The target is a HEAT repeat domain-containing protein from Dehalococcoides.

Target sequence: MGKSSVPYLVAKLDEYQGDALWESVKALSRIGDASSAGALVKLLSHEVSDIRWLASLGLIKIGKEGVKPLLRALSLSDARSPLLREEAHHVLTGLRDKQLKNSLSGVIKALESNSPRSDAPVAAEEALVKLKF

Starting antibody Fv, numbered sequentially along each chain: VH: EVQLVQSGAEVKKPGASVKVSCKASGYDIDFDPIHWVRQAPGQGLEWIGGIEPLIDLAVYRRKFQGRVTMTADTSTSTVYMELSSLRSEDTAVYYCARPPYPIGPTVWGQGTLVTVSS VL: DVQVTQSPSSLSASVGDRVTITCRSSQSLLTADGRNRLSWYLHKPGKAPQLLIYEASKRASGVPDRFSGSGSGTDFTLTISSLQPEDFATYYCMQHLFTLFTFGQGTKVEIK

Predicted starting complex, target first:
């Protein structure tokens, strides 16, 4: 029921602002369907902090299937990346699967380092290779 | 419009447990963390822990680790804090609160006095 | 972990006085989006804490303009420009950088 609305909500995200965007991201986050992972990752650098928070909750709810798109975004990160890196830390540390979270400890440590701008992309790329997403 | 309403005062003996409820109205509790703060007589405000209901994540101050459990029942829009192995120094007013970050304006419950006496 | 320290722990003042209270954090509370995760609360016995200032400098809804917050990073100040009778209370800063909260020890503002 809710899952069937995910393609529609994802397709409309670029058109939405304000309350409509907020309600759409809230719905995607409650549903937690893997097909919304790419859209939610894009929202981790959104200018509005509420939107970033909701997107991070959605990615945590998706779990494992959201990790690959997040790691790809981190591996390609650049000047817009500080917001992405802060929200990625919330996502990875909030994952319920302890084995998965433990396997991502290198990425978490890179995000907590003195040089996350340079460390996180490298760690994310290494995790993508090692975890065979 | 948005409210947090707590359960009533409790009197407990040392060694017992107390479970304080915090019922939300006017918003969906899934998306906001709810935190618990207490104030013992003559003391400052002390954070106990918080819960993020959507992802079933509770984080506790180290001092309370092992004695506190926070849970949420989204069907009744209610969060609970249970504190076990009560001591006289746990006598305090306990508050639930929605913090000023990340979503929406902050809201505090009215407080629940818990008295621990022999 | 992040600690915050208030100064002074108490003060005596008269109605109409300008009051300043400081809060210092052990690490920066400024996040990447340019916001400070520092709030100021007013607390009176028998009442829930009342949010005065969030994000270091933004007044909460309904809070009189005599209350102002300033500072960034590690050093923050709450100012009451002209103290009113209802302002005699204990004031707390609170950091909320991550999922952990830390309150300052409080500043009690008393009638002189």
């Amino acid at each position: 029921m809710g899952k069937s609305s995910v393609p529609y909500l994802v397709a409309k995200l670029d058109e939405y602002q304000g309350d409509a965007l907020w309600e759409s991201v809230k719905a995607l986050s409650r549903i937690g369907d893997a097909s919304s992972a790419g859209a939610l990752v894009k929202l981790l650098s959104h200018e509005v902090s509420d939107i970033r928070w909701l997107a991070s909750l959605g990615l945590i709810k998706i779990g494992k299937e959201g990790v690959k798109p997040l790691l790809r975004a981190l591996s390609l990160s650049d000047a817009r990346s500080p917001l992405l890196r802060e929200e990625a830390h919330h996502v990875l540390t909030g994952l319920r699967d302890k084995q998965l979270k433990n396997s991502l400890s290198g990425v978490i440590k890179a995000l907590e380092s003195n040089s996350p701008r340079s460390d996180a992309p490298v760690a994310a790329e290494e995790a993508l290779v090692k975890l065979k997403f | 419009e948005v409210q947090l309403v707590q359960s009533g005062a409790e009197v407990k003996k040392p060694g017992a447990s107390v479970k304080v409820s915090c019922k939300a109205s006017g918003y969906d509790i899934d998306f906001d963390p709810i935190h618990w703060v207490r104030q013992a007589p003559g003391q400052g405000l002390e954070w106990i822990g918080g819960i993020e209901p959507l992802i079933d994540l509770a984080v506790y101050r180290r001092k309370f680790q092992g004695r506190v459990t926070m849970t949420a029942d989204t069907s009744t829009s209610t969060v609970y804090m249970e504190l076990s192995s009560l001591r006289s120094e746990d006598t305090a007013v306990y508050y639930c609160a929605r913090p000023p970050y990340p979503i929406g304006p902050t809201v505090w419950g009215q407080g629940t006095l818990v008295t621990v006496s022999s | 972990d992040v600690q915050v320290t208030q100064s002074p722990s108490s003060l005596s003042a008269s109605v109409g006085d300008r009051v300043t209270i400081t809060c210092r954090s052990s690490q920066s509370l400024l996040t990447a989006d340019g916001r400070n995760r520092l709030s100021w609360y007013l607390h009176k016995p028998g009442k829930a804490p009342q949010l005065l200032i969030y994000e270091a400098s933004k007044r909460a809804s309904g809070v009189p303009d005599r209350f102002s917050g300033s500072g960034s990073g590690t050093d923050f100040t709450l100012t009451i420009s002209s103290l009113q009778p209802e302002d005699f209370a204990t004031y707390y800063c609170m950091q909320h950088l991550f999922t952990l909260f830390t309150f300052g020890q409080g500043t009690k503002v008393e009638i002189k």

All structures and binding outcomes here are predictions, with no measurements behind them.

## Mutant 1

VH D30 forms a salt bridge with target R30. VH F31 rests against target K26, R30 and L54 and makes a backbone hydrogen bond to W53. Is VH D30T + F31D predicted to gain affinity?

Result: No, predicted affinity falls, and no reliable pose emerges. Losing both a charge pair and aromatic packing may be responsible.

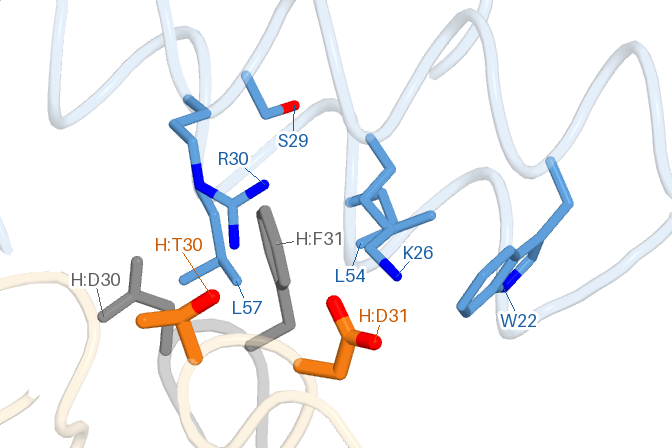
VH D30T + F31D overlaid on the baseline pose near target K26, R30 and L54, with old side chains gray, new ones orange and target residues blue. Dashes in these pictures mark polar contacts in a single prediction; some don't hold up in repeat predictions, and the text doesn't count them.

## Mutant 2

VH I55 meets target L57 and I60, and VH P102 meets target W53. True or false: VH I55D + P102F would cost some predicted binding.

Result: True, much predicted binding is lost, and the pose is uncertain. Aspartate probably suits the hydrophobic patch poorly, and phenylalanine may crowd its surroundings.

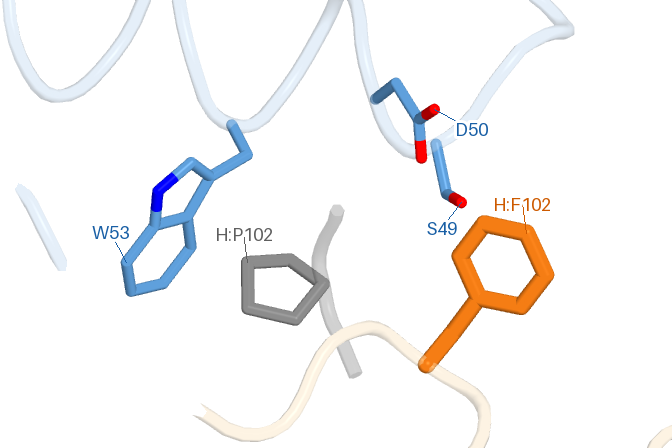
VH P102F overlaid on the baseline pose beside target S49, D50 and W53.

## Mutant 3

VH P102 and I103, in CDR-H3, both lie against target W53. Does VH P102T + I103G improve modelled binding?

Result: No, modelled binding regresses sharply, with no dependable pose. The replacements plausibly loosen the loop and remove nonpolar cover from the tryptophan.

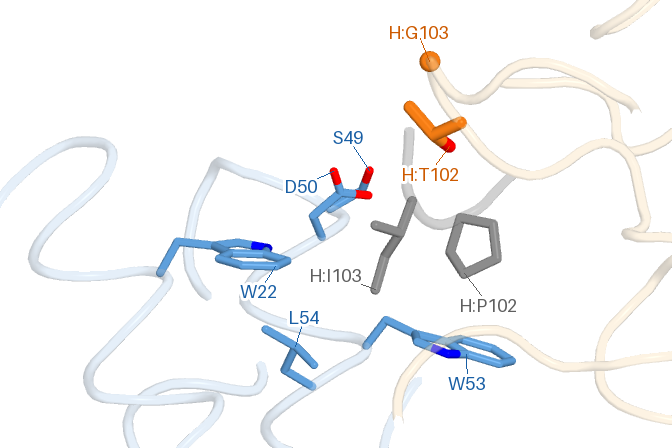
VH P102T + I103G near target S49, D50 and W53.

## Mutant 4

In CDR-L1, VL D33 forms a salt bridge with target R52, and VL R35 hydrogen-bonds to target S49. What does VL D33Y + R35Y do to predicted affinity?

Result: Nothing meaningful; predicted affinity holds steady, and the baseline stays. VL Y33 leans on target P82 and L83, VL Y35 finds no lasting partner, and VH Y101 reaches target E87. New packing may offset the lost polar bonds.

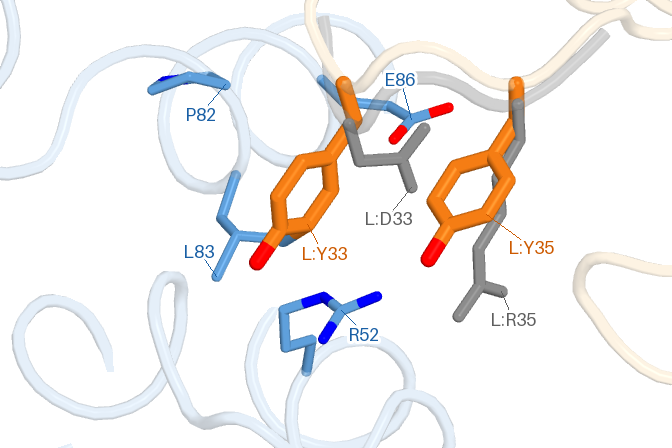
VL D33Y + R35Y near target R52, P82 and L83, with the baseline overlaid on the new pose.

## Mutant 5

VH I55R + VL R35K replaces the isoleucine beside target L57 and I60 and the arginine bonded to target S49. Pick the word for its predicted binding: stronger or weaker?

Result: Far weaker in the prediction, with an unresolved pose. Placing a charge against nonpolar side chains is a likely cause, though the shorter lysine may contribute.

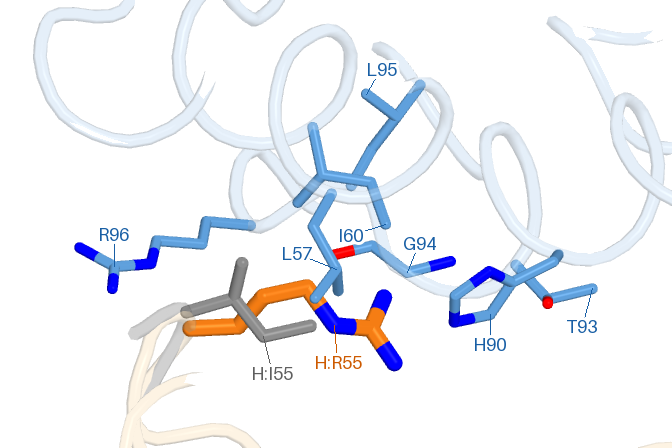
VH I55R near target L57, I60 and R96.

## Mutant 6

VH I103 contacts target W53, while VL A32 touches target P82 and makes a backbone hydrogen bond to E86. Claim: VH I103D + VL A32S is predicted to bind better than the baseline. Agree or disagree?

Result: Disagree; computed binding is far worse, and the antibody cannot be placed reliably. Both replacements put polar groups into nonpolar contacts, so either could be responsible.

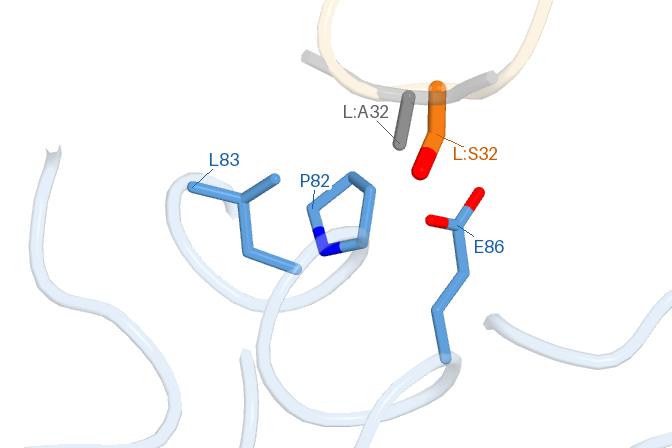
VL A32S overlaid on the baseline pose beside target P82, L83 and E86.

## Mutant 7

VH I55 sits against target L57 and I60, and VH I103 against target W53. Is VH I55L + I103H expected to gain affinity?

Result: No, expected affinity drops, and the pose is doubtful. The loss is milder than with earlier replacements at these positions, perhaps because these keep bulk without adding a full charge.

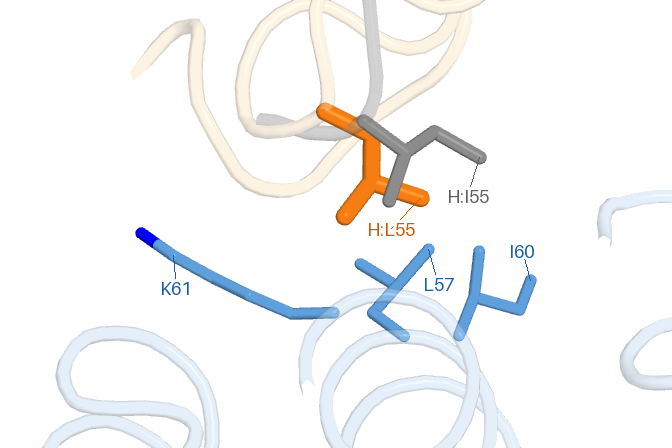
VH I55L beside target L57, I60 and K61.

## Mutant 8

VH D30 pairs with target R30, while VL F98, in CDR-L3, has no stable target contact. True or false: VH D30T + VL F98Y would cost some predicted binding.

Result: False; it gains predicted binding and becomes the baseline. VH T30 only grazes target R30, and VL Y98 brushes target H89. Packing appears between VH F31 and target L57, VH L54 and target K61, and VL T99 and target W53, while VH I55 leaves target L57. The benefit may come from this resettling, but neither replacement can be credited alone.

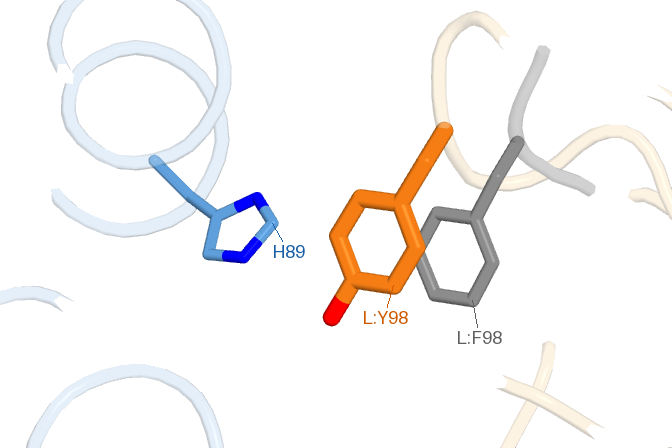
VL F98Y beside target H89.

## Mutant 9

VH F31 now contacts target K26, R30, L54 and L57, keeping its backbone bond to W53. VH E52 and VL T99 both touch target W53, and the glutamate hydrogen-bonds to target H90. Does VH F31D + VH E52T + VL T99D improve modelled binding?

Result: Yes, a modelled improvement, and all three carry forward. The pose shifts: VH D31 meets target W22 and forms a salt bridge with K26, VH T52 skims target L57, and VL D99 takes over the bond to target H90. VH D28 loses its bridge to target R30, and VH L54 leaves target S29 and L57.

The new polar pairings probably outweigh these losses. Both replacements from mutant 1 are now in the baseline, suggesting that their value depends on the surrounding residues.

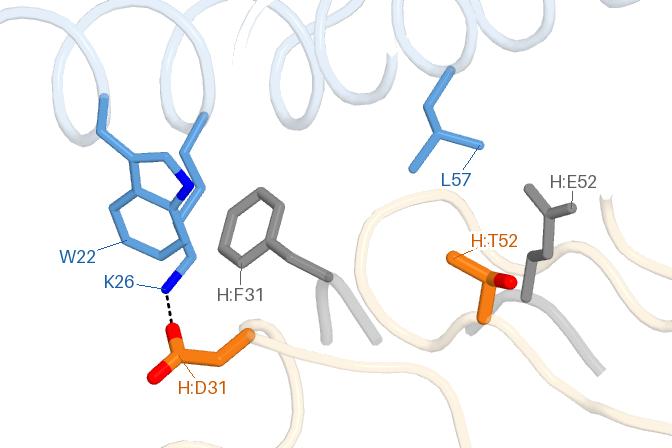
VH F31D + E52T near target W22, K26 and L57, with the previous baseline overlaid on the new pose.

## Mutant 10

VH D56 just reaches target R96. VL A32 nestles against target P82, L83 and E86, with a backbone bond to E86. What does VH D56G + VL A32S do to predicted affinity?

Result: It lowers predicted affinity greatly, leaving no trustworthy pose. VL A32S again accompanies a large loss, hinting that the site prefers alanine, although glycine could also unsettle CDR-H2.

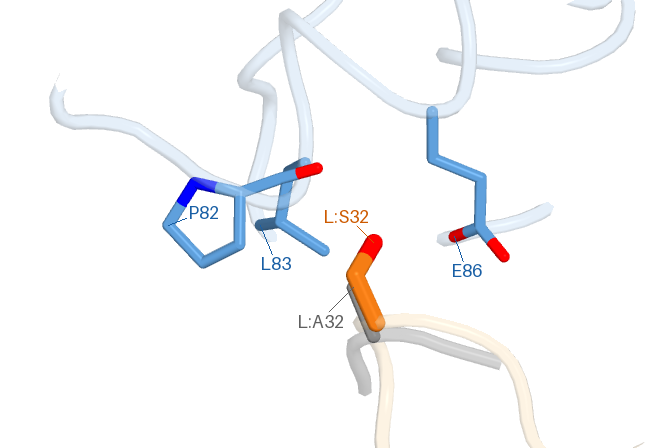
VL A32S superimposed on the baseline pose near target P82, L83 and E86.

## Mutant 11

VH L54 lies along target K26 and R30. VH I55 contacts target L57, I60 and K61 and makes a backbone hydrogen bond to R96. Pick the word for the computed binding of VH L54E + I55Y: stronger or weaker?

Result: Computed binding is much weaker, and the pose is unclear. Glutamate may not replace leucine's packing despite the positive charges nearby, and tyrosine may be too bulky.

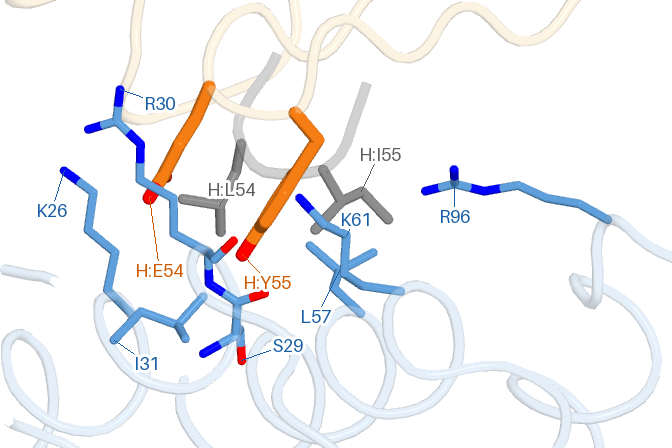
VH L54E + I55Y overlaid on the baseline pose near target K26, R30, L57 and K61.

## Mutant 12

VH P102 lightly touches target S49 and D50, and VL Y98 rests on target H90. Claim: VH P102H + VL Y98G is predicted to bind better than the baseline. Agree or disagree?

Result: Agree; predicted binding improves, making this the baseline. VH H102 only brushes the same residues, and VL G98 has no persistent contact, so the contacts do not explain the gain.

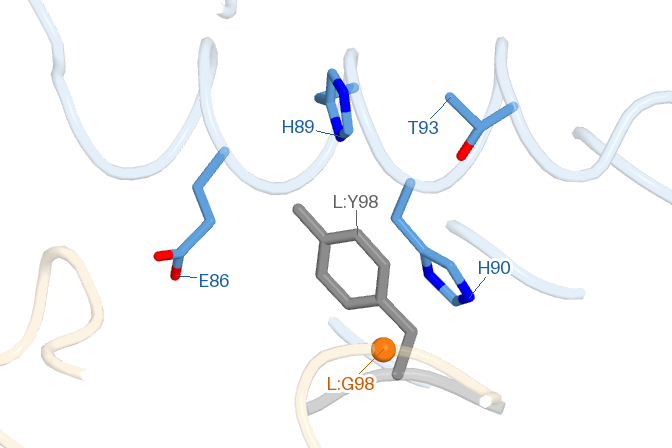
VL Y98G near target E86, H89, H90 and T93.

## Mutant 13

VH D31 touches target W22 and pairs with K26, while VL R37 has no consistent target partner. Is VH D31E + VL R37L predicted to gain affinity?

Result: No, predicted affinity falls steeply, and no clear pose emerges. The longer acid may fit the salt bridge poorly, or the arginine may have been supporting the antibody's loops.

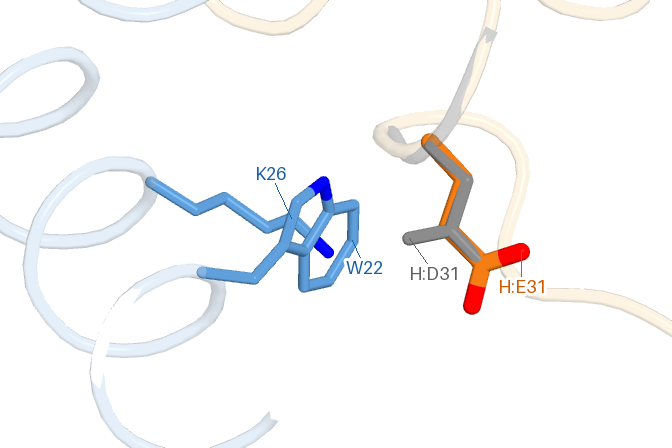
VH D31E overlaid on the baseline pose beside target W22 and K26.

## Mutant 14

Neither VH P99, in CDR-H3, nor VL G98 keeps contact with the target. True or false: VH P99A + VL G98Y would cost some predicted binding.

Result: False; predicted binding rises greatly, and both replacements are kept. The restored VL Y98 settles against target H89, while VH A99 makes no lasting contact. VH L57 gains packing with target I60, and VH Y101 with target H90. Tyrosine plausibly adds surface while alanine lets CDR-H3 adjust, but their effects are not separated.

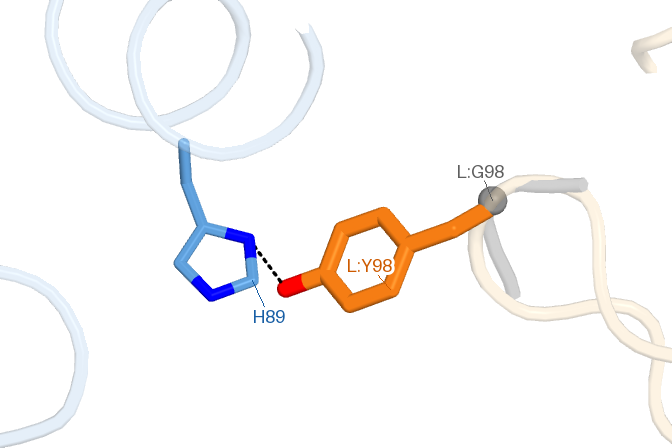
VL G98Y beside target H89.

## What the predictions favor

Mutant 14 is the best design, predicted with a confident interface to bind far better than the start. It carries VH D30T + F31D + E52T + P99A + P102H and VL F98Y + T99D.

Final sequence: VH: EVQLVQSGAEVKKPGASVKVSCKASGYDITDDPIHWVRQAPGQGLEWIGGITPLIDLAVYRRKFQGRVTMTADTSTSTVYMELSSLRSEDTAVYYCARAPYHIGPTVWGQGTLVTVSS VL: DVQVTQSPSSLSASVGDRVTITCRSSQSLLTADGRNRLSWYLHKPGKAPQLLIYEASKRASGVPDRFSGSGSGTDFTLTISSLQPEDFATYYCMQHLYDLFTFGQGTKVEIK

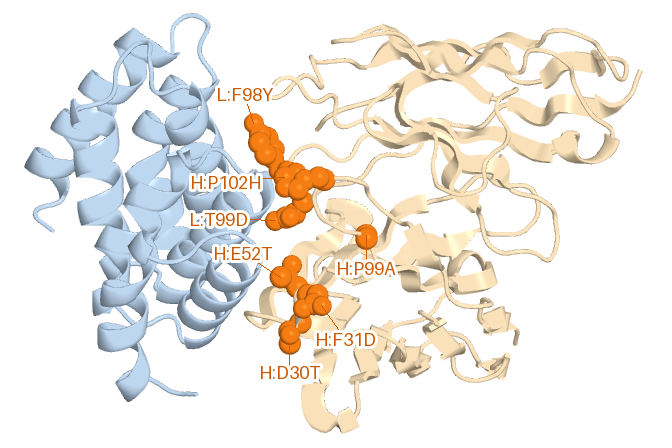
The final complex, with the target pale blue, the binder pale orange and side chains that differ from the start as orange spheres.

In VH, the predictions favor acidic and polar partners around target K26, supplied by VH D28, T30 and D31. They favor aliphatic side chains in CDR-H2: VH L54 along target K26 and R30, and VH I55 and L57 around target I60. VH P33 and Y101 cover target W53 with rings, while polar VH H102 hydrogen-bonds to target S49 and D50.

In VL, they favor small A32 against target P82, L83 and E86, an aromatic at VL 98 for target H89, and a hydrogen-bonding acid at VL 99 for target H90. VL D33 and R35 bond to target R52 and S49, though the starting design tolerates tyrosines there together.

The predictions argue against replacing VH I55, even with leucine, or stripping VH I103 of its hydrophobic bulk in the starting pose. VL A32S, VH L54E and VH D31E also warrant caution. Each warning rests on combined replacements, and a side chain disfavored in one pose may suit another.